The target was a bacterial 4Fe-4S ferredoxin.

Target sequence: MSKSQKLQQKITKKNSRRGIVYIIKDRCKECGLCIEFCPMGVLQKSTEFNIHGYHFPIVVEKPPEKVCIACGFCTLICPEFAIYSKVMEVEQNDS

Starting minibinder: GERRRFRRLMRRFKRLKQKMMELVVEEELSEEEMYALRYFHRMMIYRMFGRPPPKKSKSARRFRRVIRRLIRRTKNPKNRETMREMLRFLQ

The predicted pose of the binder on its target:
């Protein structure tokens, strides 16, 4: 690969960071902190209830601006241990 | 500066909280054990906003006792190390 192609690959990987949000619905007590303070704005209140009668968060992405990047804030702020994120690996690599 | 210190502290707490979430997902915790984790979360928040955690209280003693017992019954070494990190955090 040329030097230009190697640089383009580095830029592409750096700019393609995406995350996946996992929600443990029945731990949520609807404090709303993760929704209000998500820096990417990808969380909203569900219309359903968990088994304790609380609306849990759900993920609603609107690419390209409103996507999860696994920043970790929802994980940090949740007092009930009900939400976390992981970096999504890019599967464009050869195997 | 104060803004740089806060950002560094927040990154450290994010990392620890992520490890605790892995622990919660991988281990079946009792209600008493989950209460201890929620206590720890409160103490992390106090520290993040510049309030010292209580050093010697009945709640802190109970937390340490519960976490030490949890370490003894947990087989996964990664999760035991997370629990030890939690104990060190509140020293």
């Amino acid at each position: 690969m040329s030097k230009s192609q190697k640089l383009q690959q580095k830029i592409t990987k750096k700019n393609s960071r995406r995350g996946i949000v996992y929600i443990i619905k029945d731990r949520c007590k609807e404090c709303g902190l993760c929704i209000e303070f998500c820096p990417m704005g990808v969380l909203q209140k569900s219309t359903e209830f968990n088994i304790h009668g609380y609306h849990f968060p759900i993920v609603v992405e609107k690419p390209p601006e409103k996507v999860c990047i696994a920043c970790g804030f929802c994980t940090l702020i949740c007092p009930e241990f009900a939400i976390y994120s992981k970096v999504m690996e890019v599967e464009q690599n050869d195997s | 500066g104060e803004r740089r210190r806060f950002r560094r502290l927040m990154r450290r707490f994010k990392r620890l909280k992520q490890k605790m979430m892995e622990l919660v997902v991988e281990e079946e915790l009792s209600e008493e054990e989950m209460y201890a984790l929620r206590y720890f979360h409160r103490m992390m928040i106090y520290r993040m906003f510049g309030r010292p955690p209580p050093k010697k209280s009945k709640s802190a003693r109970r937390f340490r006792r519960v976490i030490r017992r949890l370490i003894r019954r947990t087989k996964n070494p990664k999760n035991r190390e997370t629990m030890r990190e939690m104990l060190r955090f509140l020293q």

Every structure and binding outcome described here was computed, and none was measured.

We begin with R38L, made on the starting design, which served as the reference, meaning the best design so far. In the binder's second helix, R38 formed a salt bridge with the target's E80 and lay against its F81, close to the like charge of its R27. The predicted effect was negative. The variant could not be placed on the target with confidence, perhaps because a short, wholly nonpolar side chain was a poor neighbor for E80.

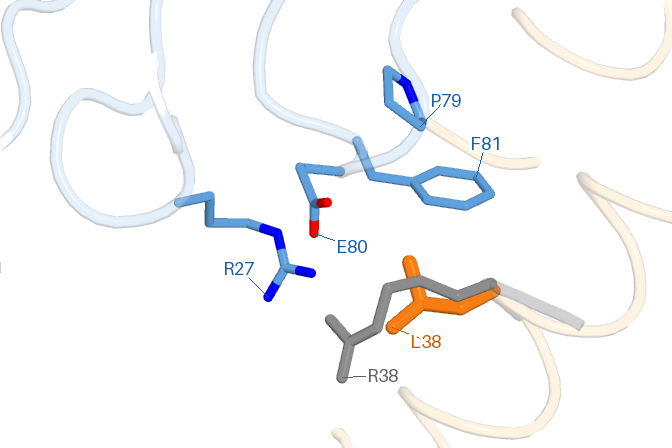
R38L beside the target's R27, P79, E80 and F81, with the old side chain gray, the new one orange and target residues blue. The close-ups each come from a single predicted structure, whose polar contacts are dashed; only those that persist from model to model count as bonds in the text.

The next step, M20W, changed a methionine in the first helix that rested on the target's F81. This design was expected to be a much weaker binder. No reliable complex emerged, and the rigid tryptophan may have been too large for the space beside F81.

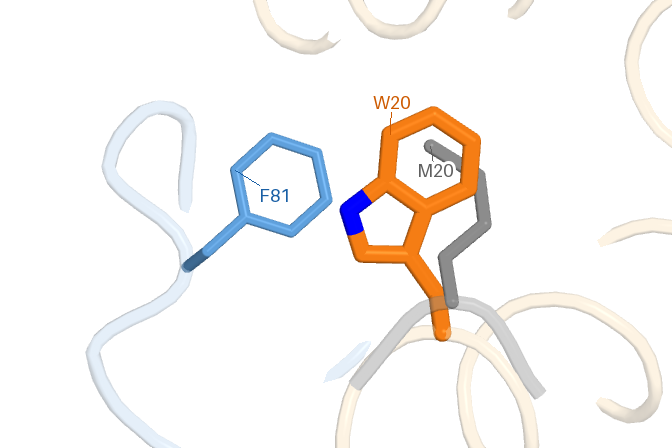
M20W laid onto the earlier design's pose, with the target's F81.

Q18R and R38T came together. Q18, in the first helix, hydrogen-bonded to the backbone of the target's S85, while R38 contacted the target's E80 and F81. Their predicted effect was strongly negative, and the binding arrangement became uncertain. Threonine is short and favors helices poorly, which may have mattered, but this step could not separate the mutations.

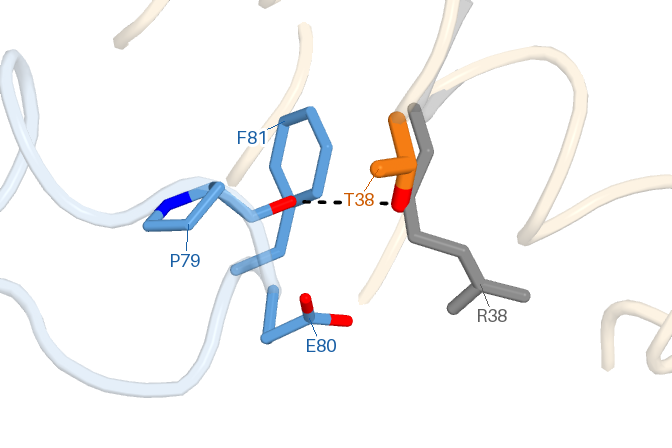
R38T with the target's P79, E80 and F81.

Farther along the second helix, M48F replaced a methionine that touched the target's L76. The variant was expected to be a weaker binder. F48 kept no consistent contact with the target, although the binder's F13 now reached L76. A stiff ring apparently could not follow the path of the flexible methionine.

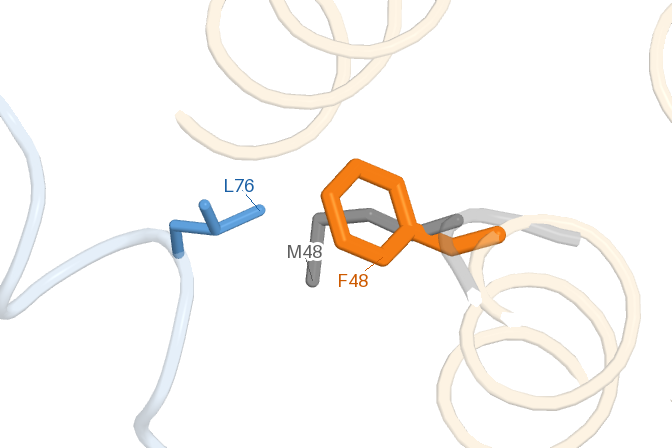
M48F with the target's L76.

Q18R returned, paired with V25I. In the first helix, Q18 bonded to the backbone of the target's S85, and V25 sat against the target's Y84. The predicted effect was neutral. R18 only grazed the target's T75, while I25 preserved the contact with Y84. The bond to S85 therefore seemed dispensable in this pairing, which cast suspicion on R38T for the earlier loss.

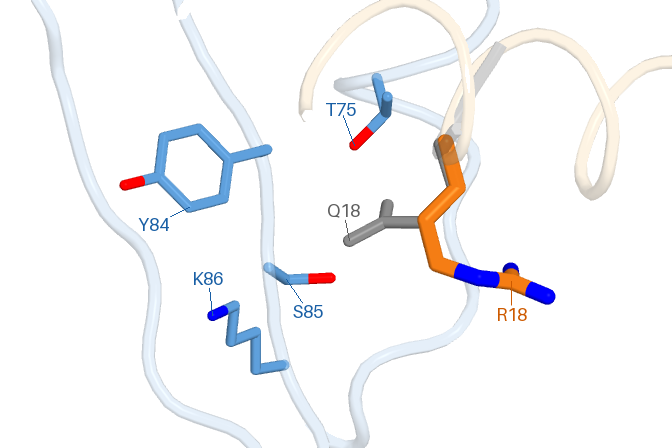
Q18R with the target's T75, Y84, S85 and K86.

R38F put an aromatic ring in place of the arginine that paired with the target's E80 and leaned on its F81. A weaker binder was predicted, with no dependable placement on the target. Phenylalanine had more reach than leucine, but it likewise offered nothing polar to the neighboring acid, a possible reason for the similar result.

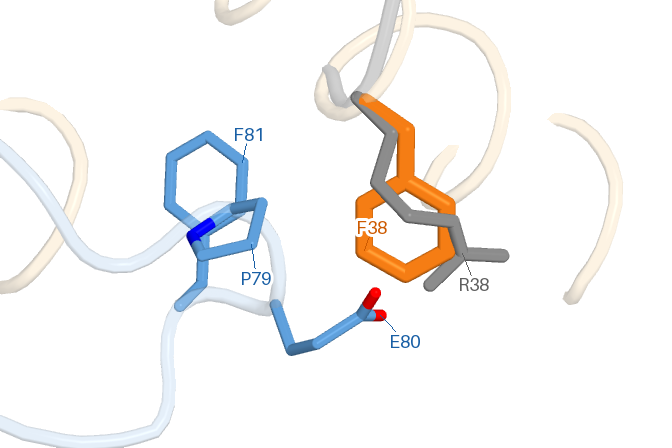
R38F laid onto the earlier design's pose, with the target's P79, E80 and F81.

Then came K17F, in the first helix. K17 hydrogen-bonded to the backbone of the target's T75, L76 and C78, and also lay against T75, L76 and F81. The predicted effect was sharply negative, and the complex was poorly defined. Backbone carbonyls exposed at the end of a helix suit a lysine's positive tip, so the lysine had probably capped this target helix in a way phenylalanine could not.

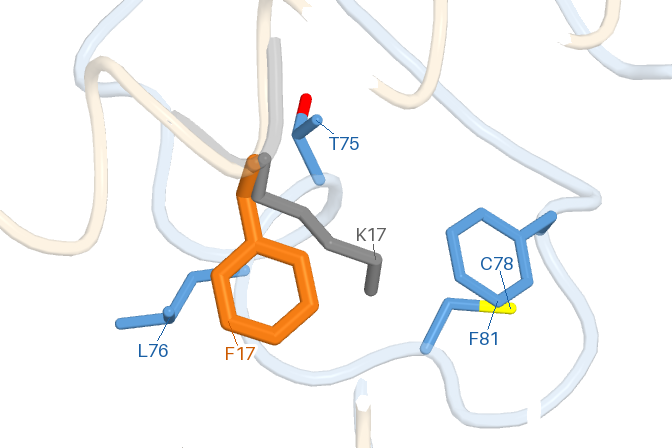
K17F laid onto the earlier design's pose, with the target's T75, L76, C78 and F81.

Another step combined K17V with M34E. K17 supplied those backbone bonds, and M34, in the second helix, touched the target's R27 and F81. The pair was expected to make a far weaker binder, and no trustworthy pose was found. Valine could not form the lysine's bonds, while glutamate, though complementary to R27, would bring a charge beside F81. Either could have been responsible.

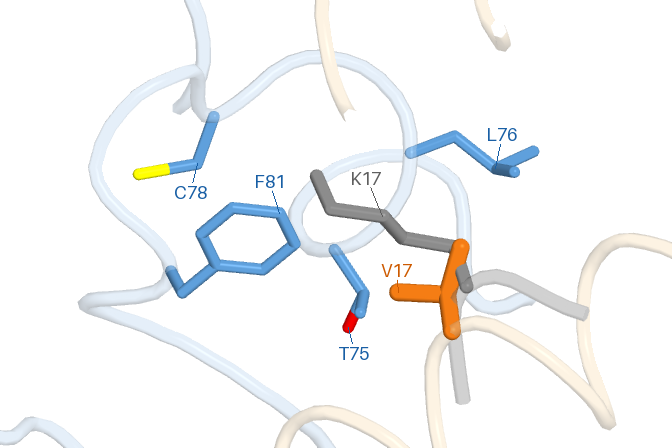
K17V with the target's T75, L76, C78 and F81.

M21F altered a first-helix methionine nestled among the target's T75, F81 and Y84. Here the predicted effect was large and negative. The model did not settle on a convincing complex. Both residues are hydrophobic, so shape was the likelier problem, since methionine can bend between neighbors that a flat ring might strike.

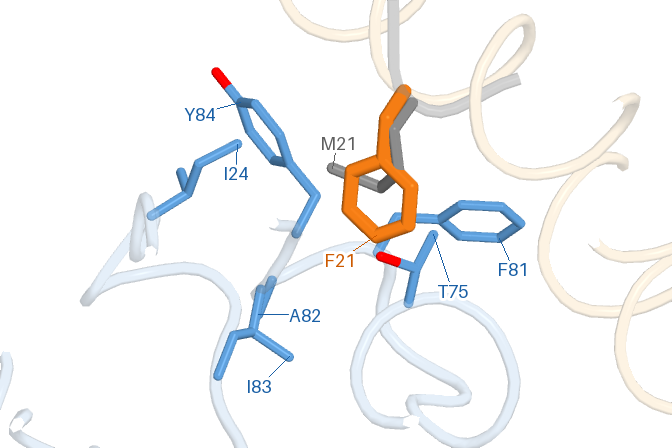
M21F with the target's I24, T75, F81, A82, I83 and Y84.

E2A and K14M were made together in the first helix. E2 had no lasting contact with the target, whereas K14 bonded to the backbone of the target's C71 and rested on its G72 and L76. The result was expected to be a much stronger binder, and it became the reference, carrying both mutations forward. A2 stayed clear of the target. M14 gave up the hydrogen bond, kept G72 and L76, and added the target's F73. Covering this nonpolar patch without burying a charge plausibly explained the gain, although neither mutation was tested alone.

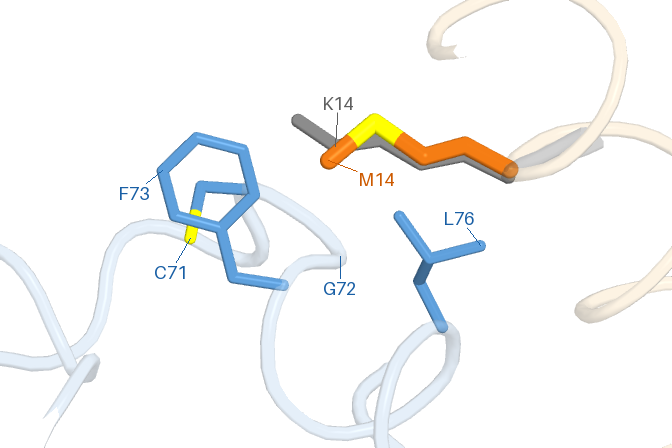
K14M with the target's C71, G72, F73 and L76.

On this new reference, Q18G removed a side chain that hydrogen-bonded to the target's T75 and to the backbone of its S85. The predicted effect was negative. G18 barely brushed T75. Arginine had made similarly little contact without a net penalty when paired with V25I, so glycine's tendency to loosen a helix may have counted alongside the lost bonds.

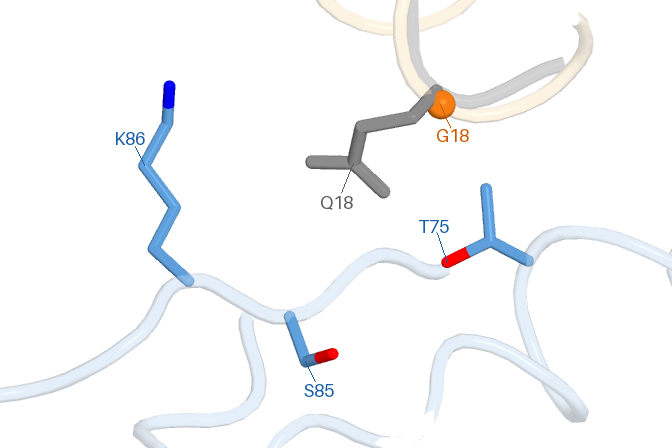
Q18G with the target's T75, S85 and K86.

K17A was then paired with V25F. K17 held the backbone of the target's T75, L76 and C78, and V25 met the target's Y84. This combination was expected to be a much weaker binder. Its position on the target was unresolved. Alanine would leave the carbonyls without their partner, and phenylalanine might crowd Y84, but their separate shares were unknown.

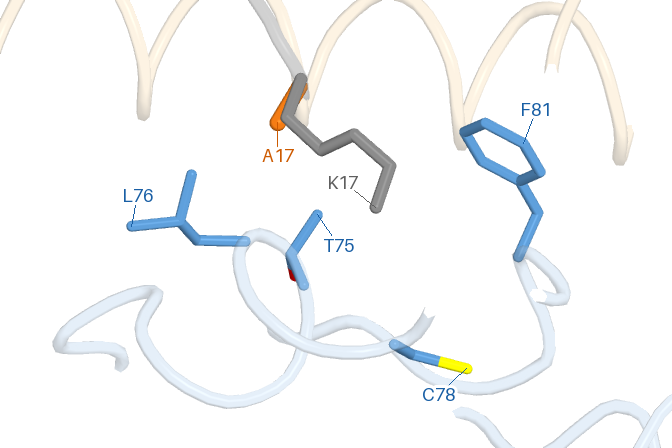
K17A with the target's T75, L76, C78 and F81.

V24I and M83L followed. V24, in the first helix, touched the target's F81, while M83, in the fourth, had no regular contact with the target. For these conservative mutations the predicted effect was strongly negative, with no credible docking. An extra carbon might have crowded F81, or leucine might have disturbed the binder's own fold. The contacts did not settle the question.

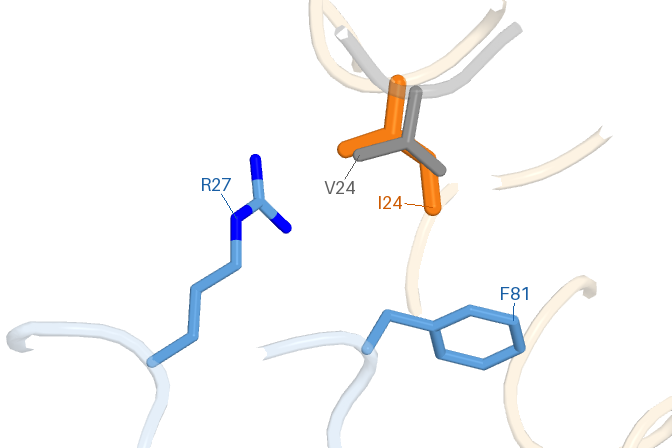
V24I with the target's R27 and F81.

I45M changed a second-helix isoleucine that made no steady contact with the target. The variant was expected to be a stronger binder and took over as the reference. M45 reached the target's L76, while the binder's M10 lost its own contact with that leucine. The longer, unbranched side chain probably covered L76 better than the earlier arrangement had.

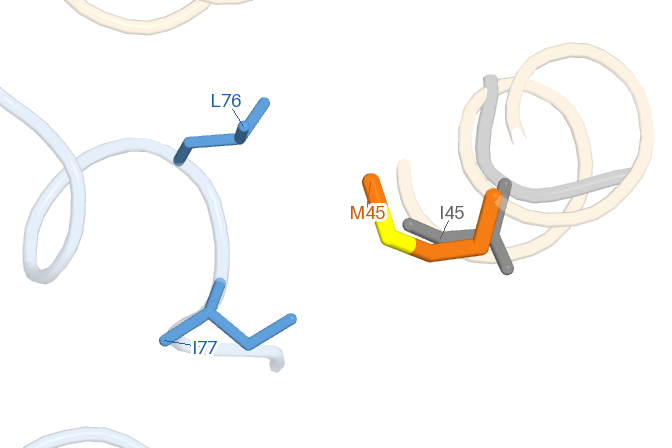
I45M with the target's L76 and I77.

With M45 retained, R51M and P53M changed a binder loop where neither original residue engaged the target consistently. The predicted effect was negligible, and the reference stood. Neither methionine found a partner, presumably because the loop lay too far from the target.

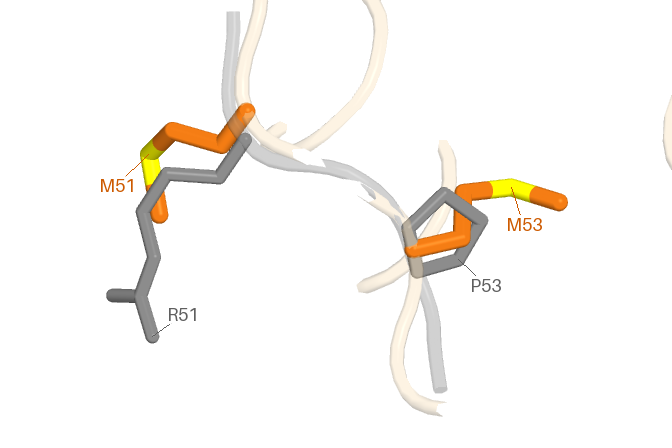
R51M and P53M, with no target residue close enough to be drawn.

In the same loop, P52H replaced a proline that also lacked a stable target contact. This design was expected to bind about as well as the reference. H52 remained away from the interface, which likely explained the indifference.

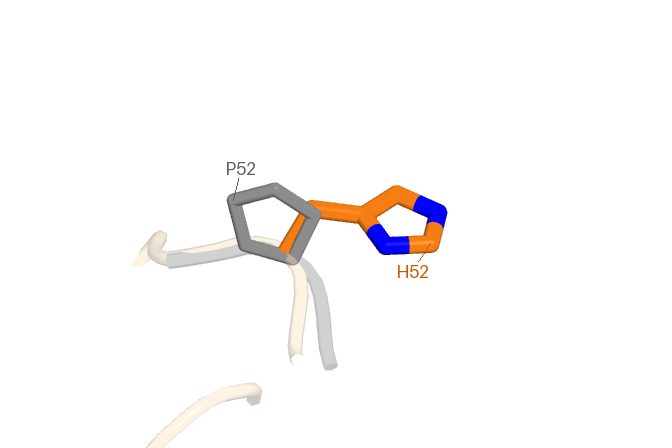
P52H, with no target residue near enough to be drawn.

Back in the second helix, H41I changed a histidine lying against the target's I77, P79 and F81. A far weaker binder was predicted, and the pose became unreliable. Although these neighbors were nonpolar, a branched isoleucine may have fitted among them less well than the flat, polar ring.

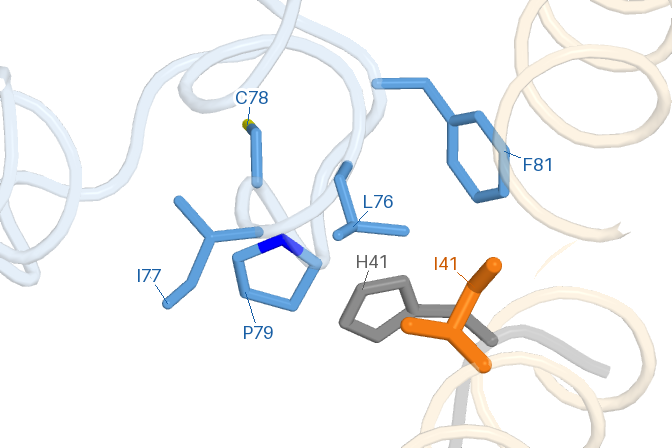
H41I with the target's L76, I77, C78, P79 and F81.

K17I revisited the lysine that bonded to the backbone of the target's T75, L76 and C78 and touched its F81. The predicted effect was negative. I17 still rested on T75 and L76, but without the hydrogen bonds or the F81 contact. The binder's H41 gained a bond to the L76 backbone, while its M10 and M14 lost the target's F73 and its Q18 lost the target's S85. These wider changes suggested that the lysine had helped position the whole first helix.

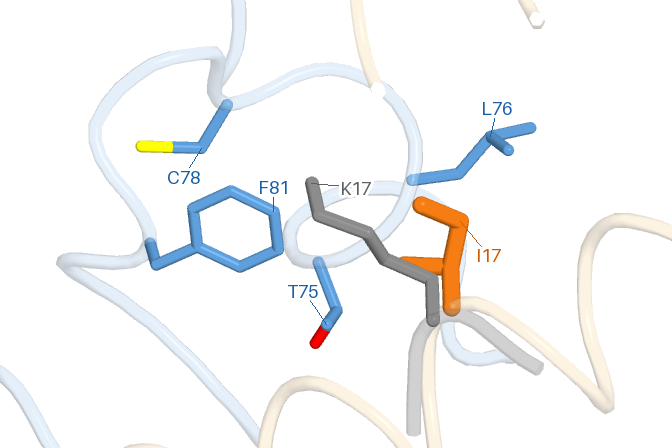
K17I with the target's T75, L76, C78 and F81.

R38Y replaced the arginine that formed the salt bridge with the target's E80 and contacted its F81. Predicted binding was essentially unchanged, so the reference kept R38. Y38 lay against both E80 and F81, while the binder's V24 lost touch with F81. The salt bridge thus appeared replaceable. Tyrosine's length and polar tip may have suited the site, though leucine and phenylalanine had been tried on an earlier reference, which blurred the comparison.

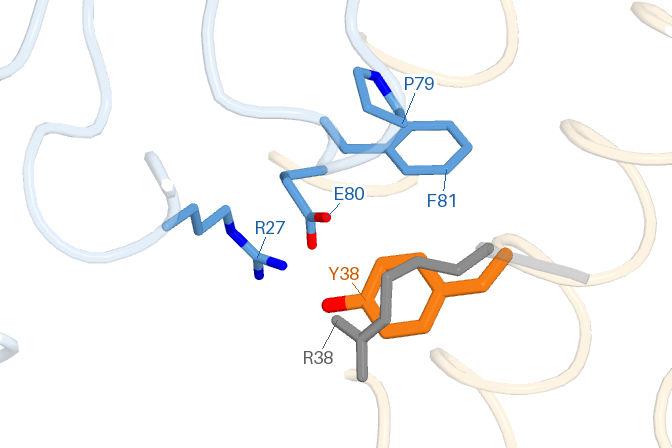
R38Y with the target's R27, P79, E80 and F81.

The best design overall carried E2A, K14M and I45M. It had a confidently modelled interface and was expected to be a much stronger binder than the starting design.

Final sequence: GARRRFRRLMRRFMRLKQKMMELVVEEELSEEEMYALRYFHRMMMYRMFGRPPPKKSKSARRFRRVIRRLIRRTKNPKNRETMREMLRFLQ

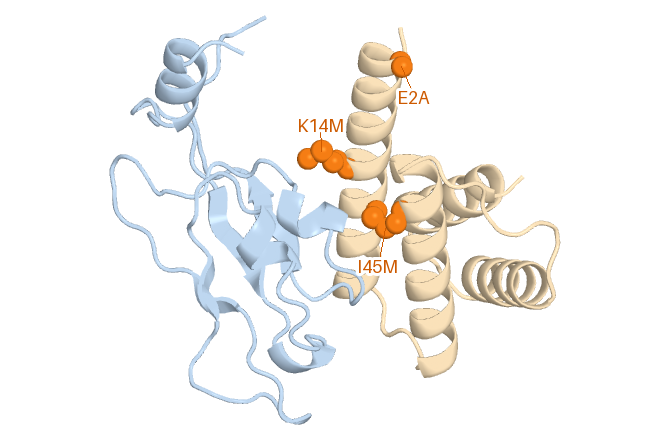
The whole final complex, with the target pale blue, the binder pale orange and the side chains that differ from the start as orange spheres.

What, then, did this target want? The predictions favored flexible, nonpolar cover for its G72, F73 and L76, supplied by methionines at binder positions 10, 14, 45 and 48. Next to that patch, they favored lysine at binder position 17, bonded to the backbone of the target's T75, L76 and C78. Every variant that replaced this lysine was expected to bind more weakly.

Around the target's F81, the predictions favored keeping the close fit of the binder's M20, M21, V24, M34, L37 and H41, although V24 and M34 were changed only in pairs and L37 was never varied. Binder position 38 did best with a long, polar-tipped side chain, arginine or tyrosine, beside the target's E80. Toward the target's Y84 and S85, valine at 25 and glutamine at 18 served, with isoleucine and arginine tolerated together.

The choices to avoid, on these predictions, were aromatic rings at binder positions 20, 21 and 48, isoleucine at 41, glycine at 18, and wholly nonpolar residues at 17 or 38. Changes to the loop at 51 to 53 offered no predicted gain.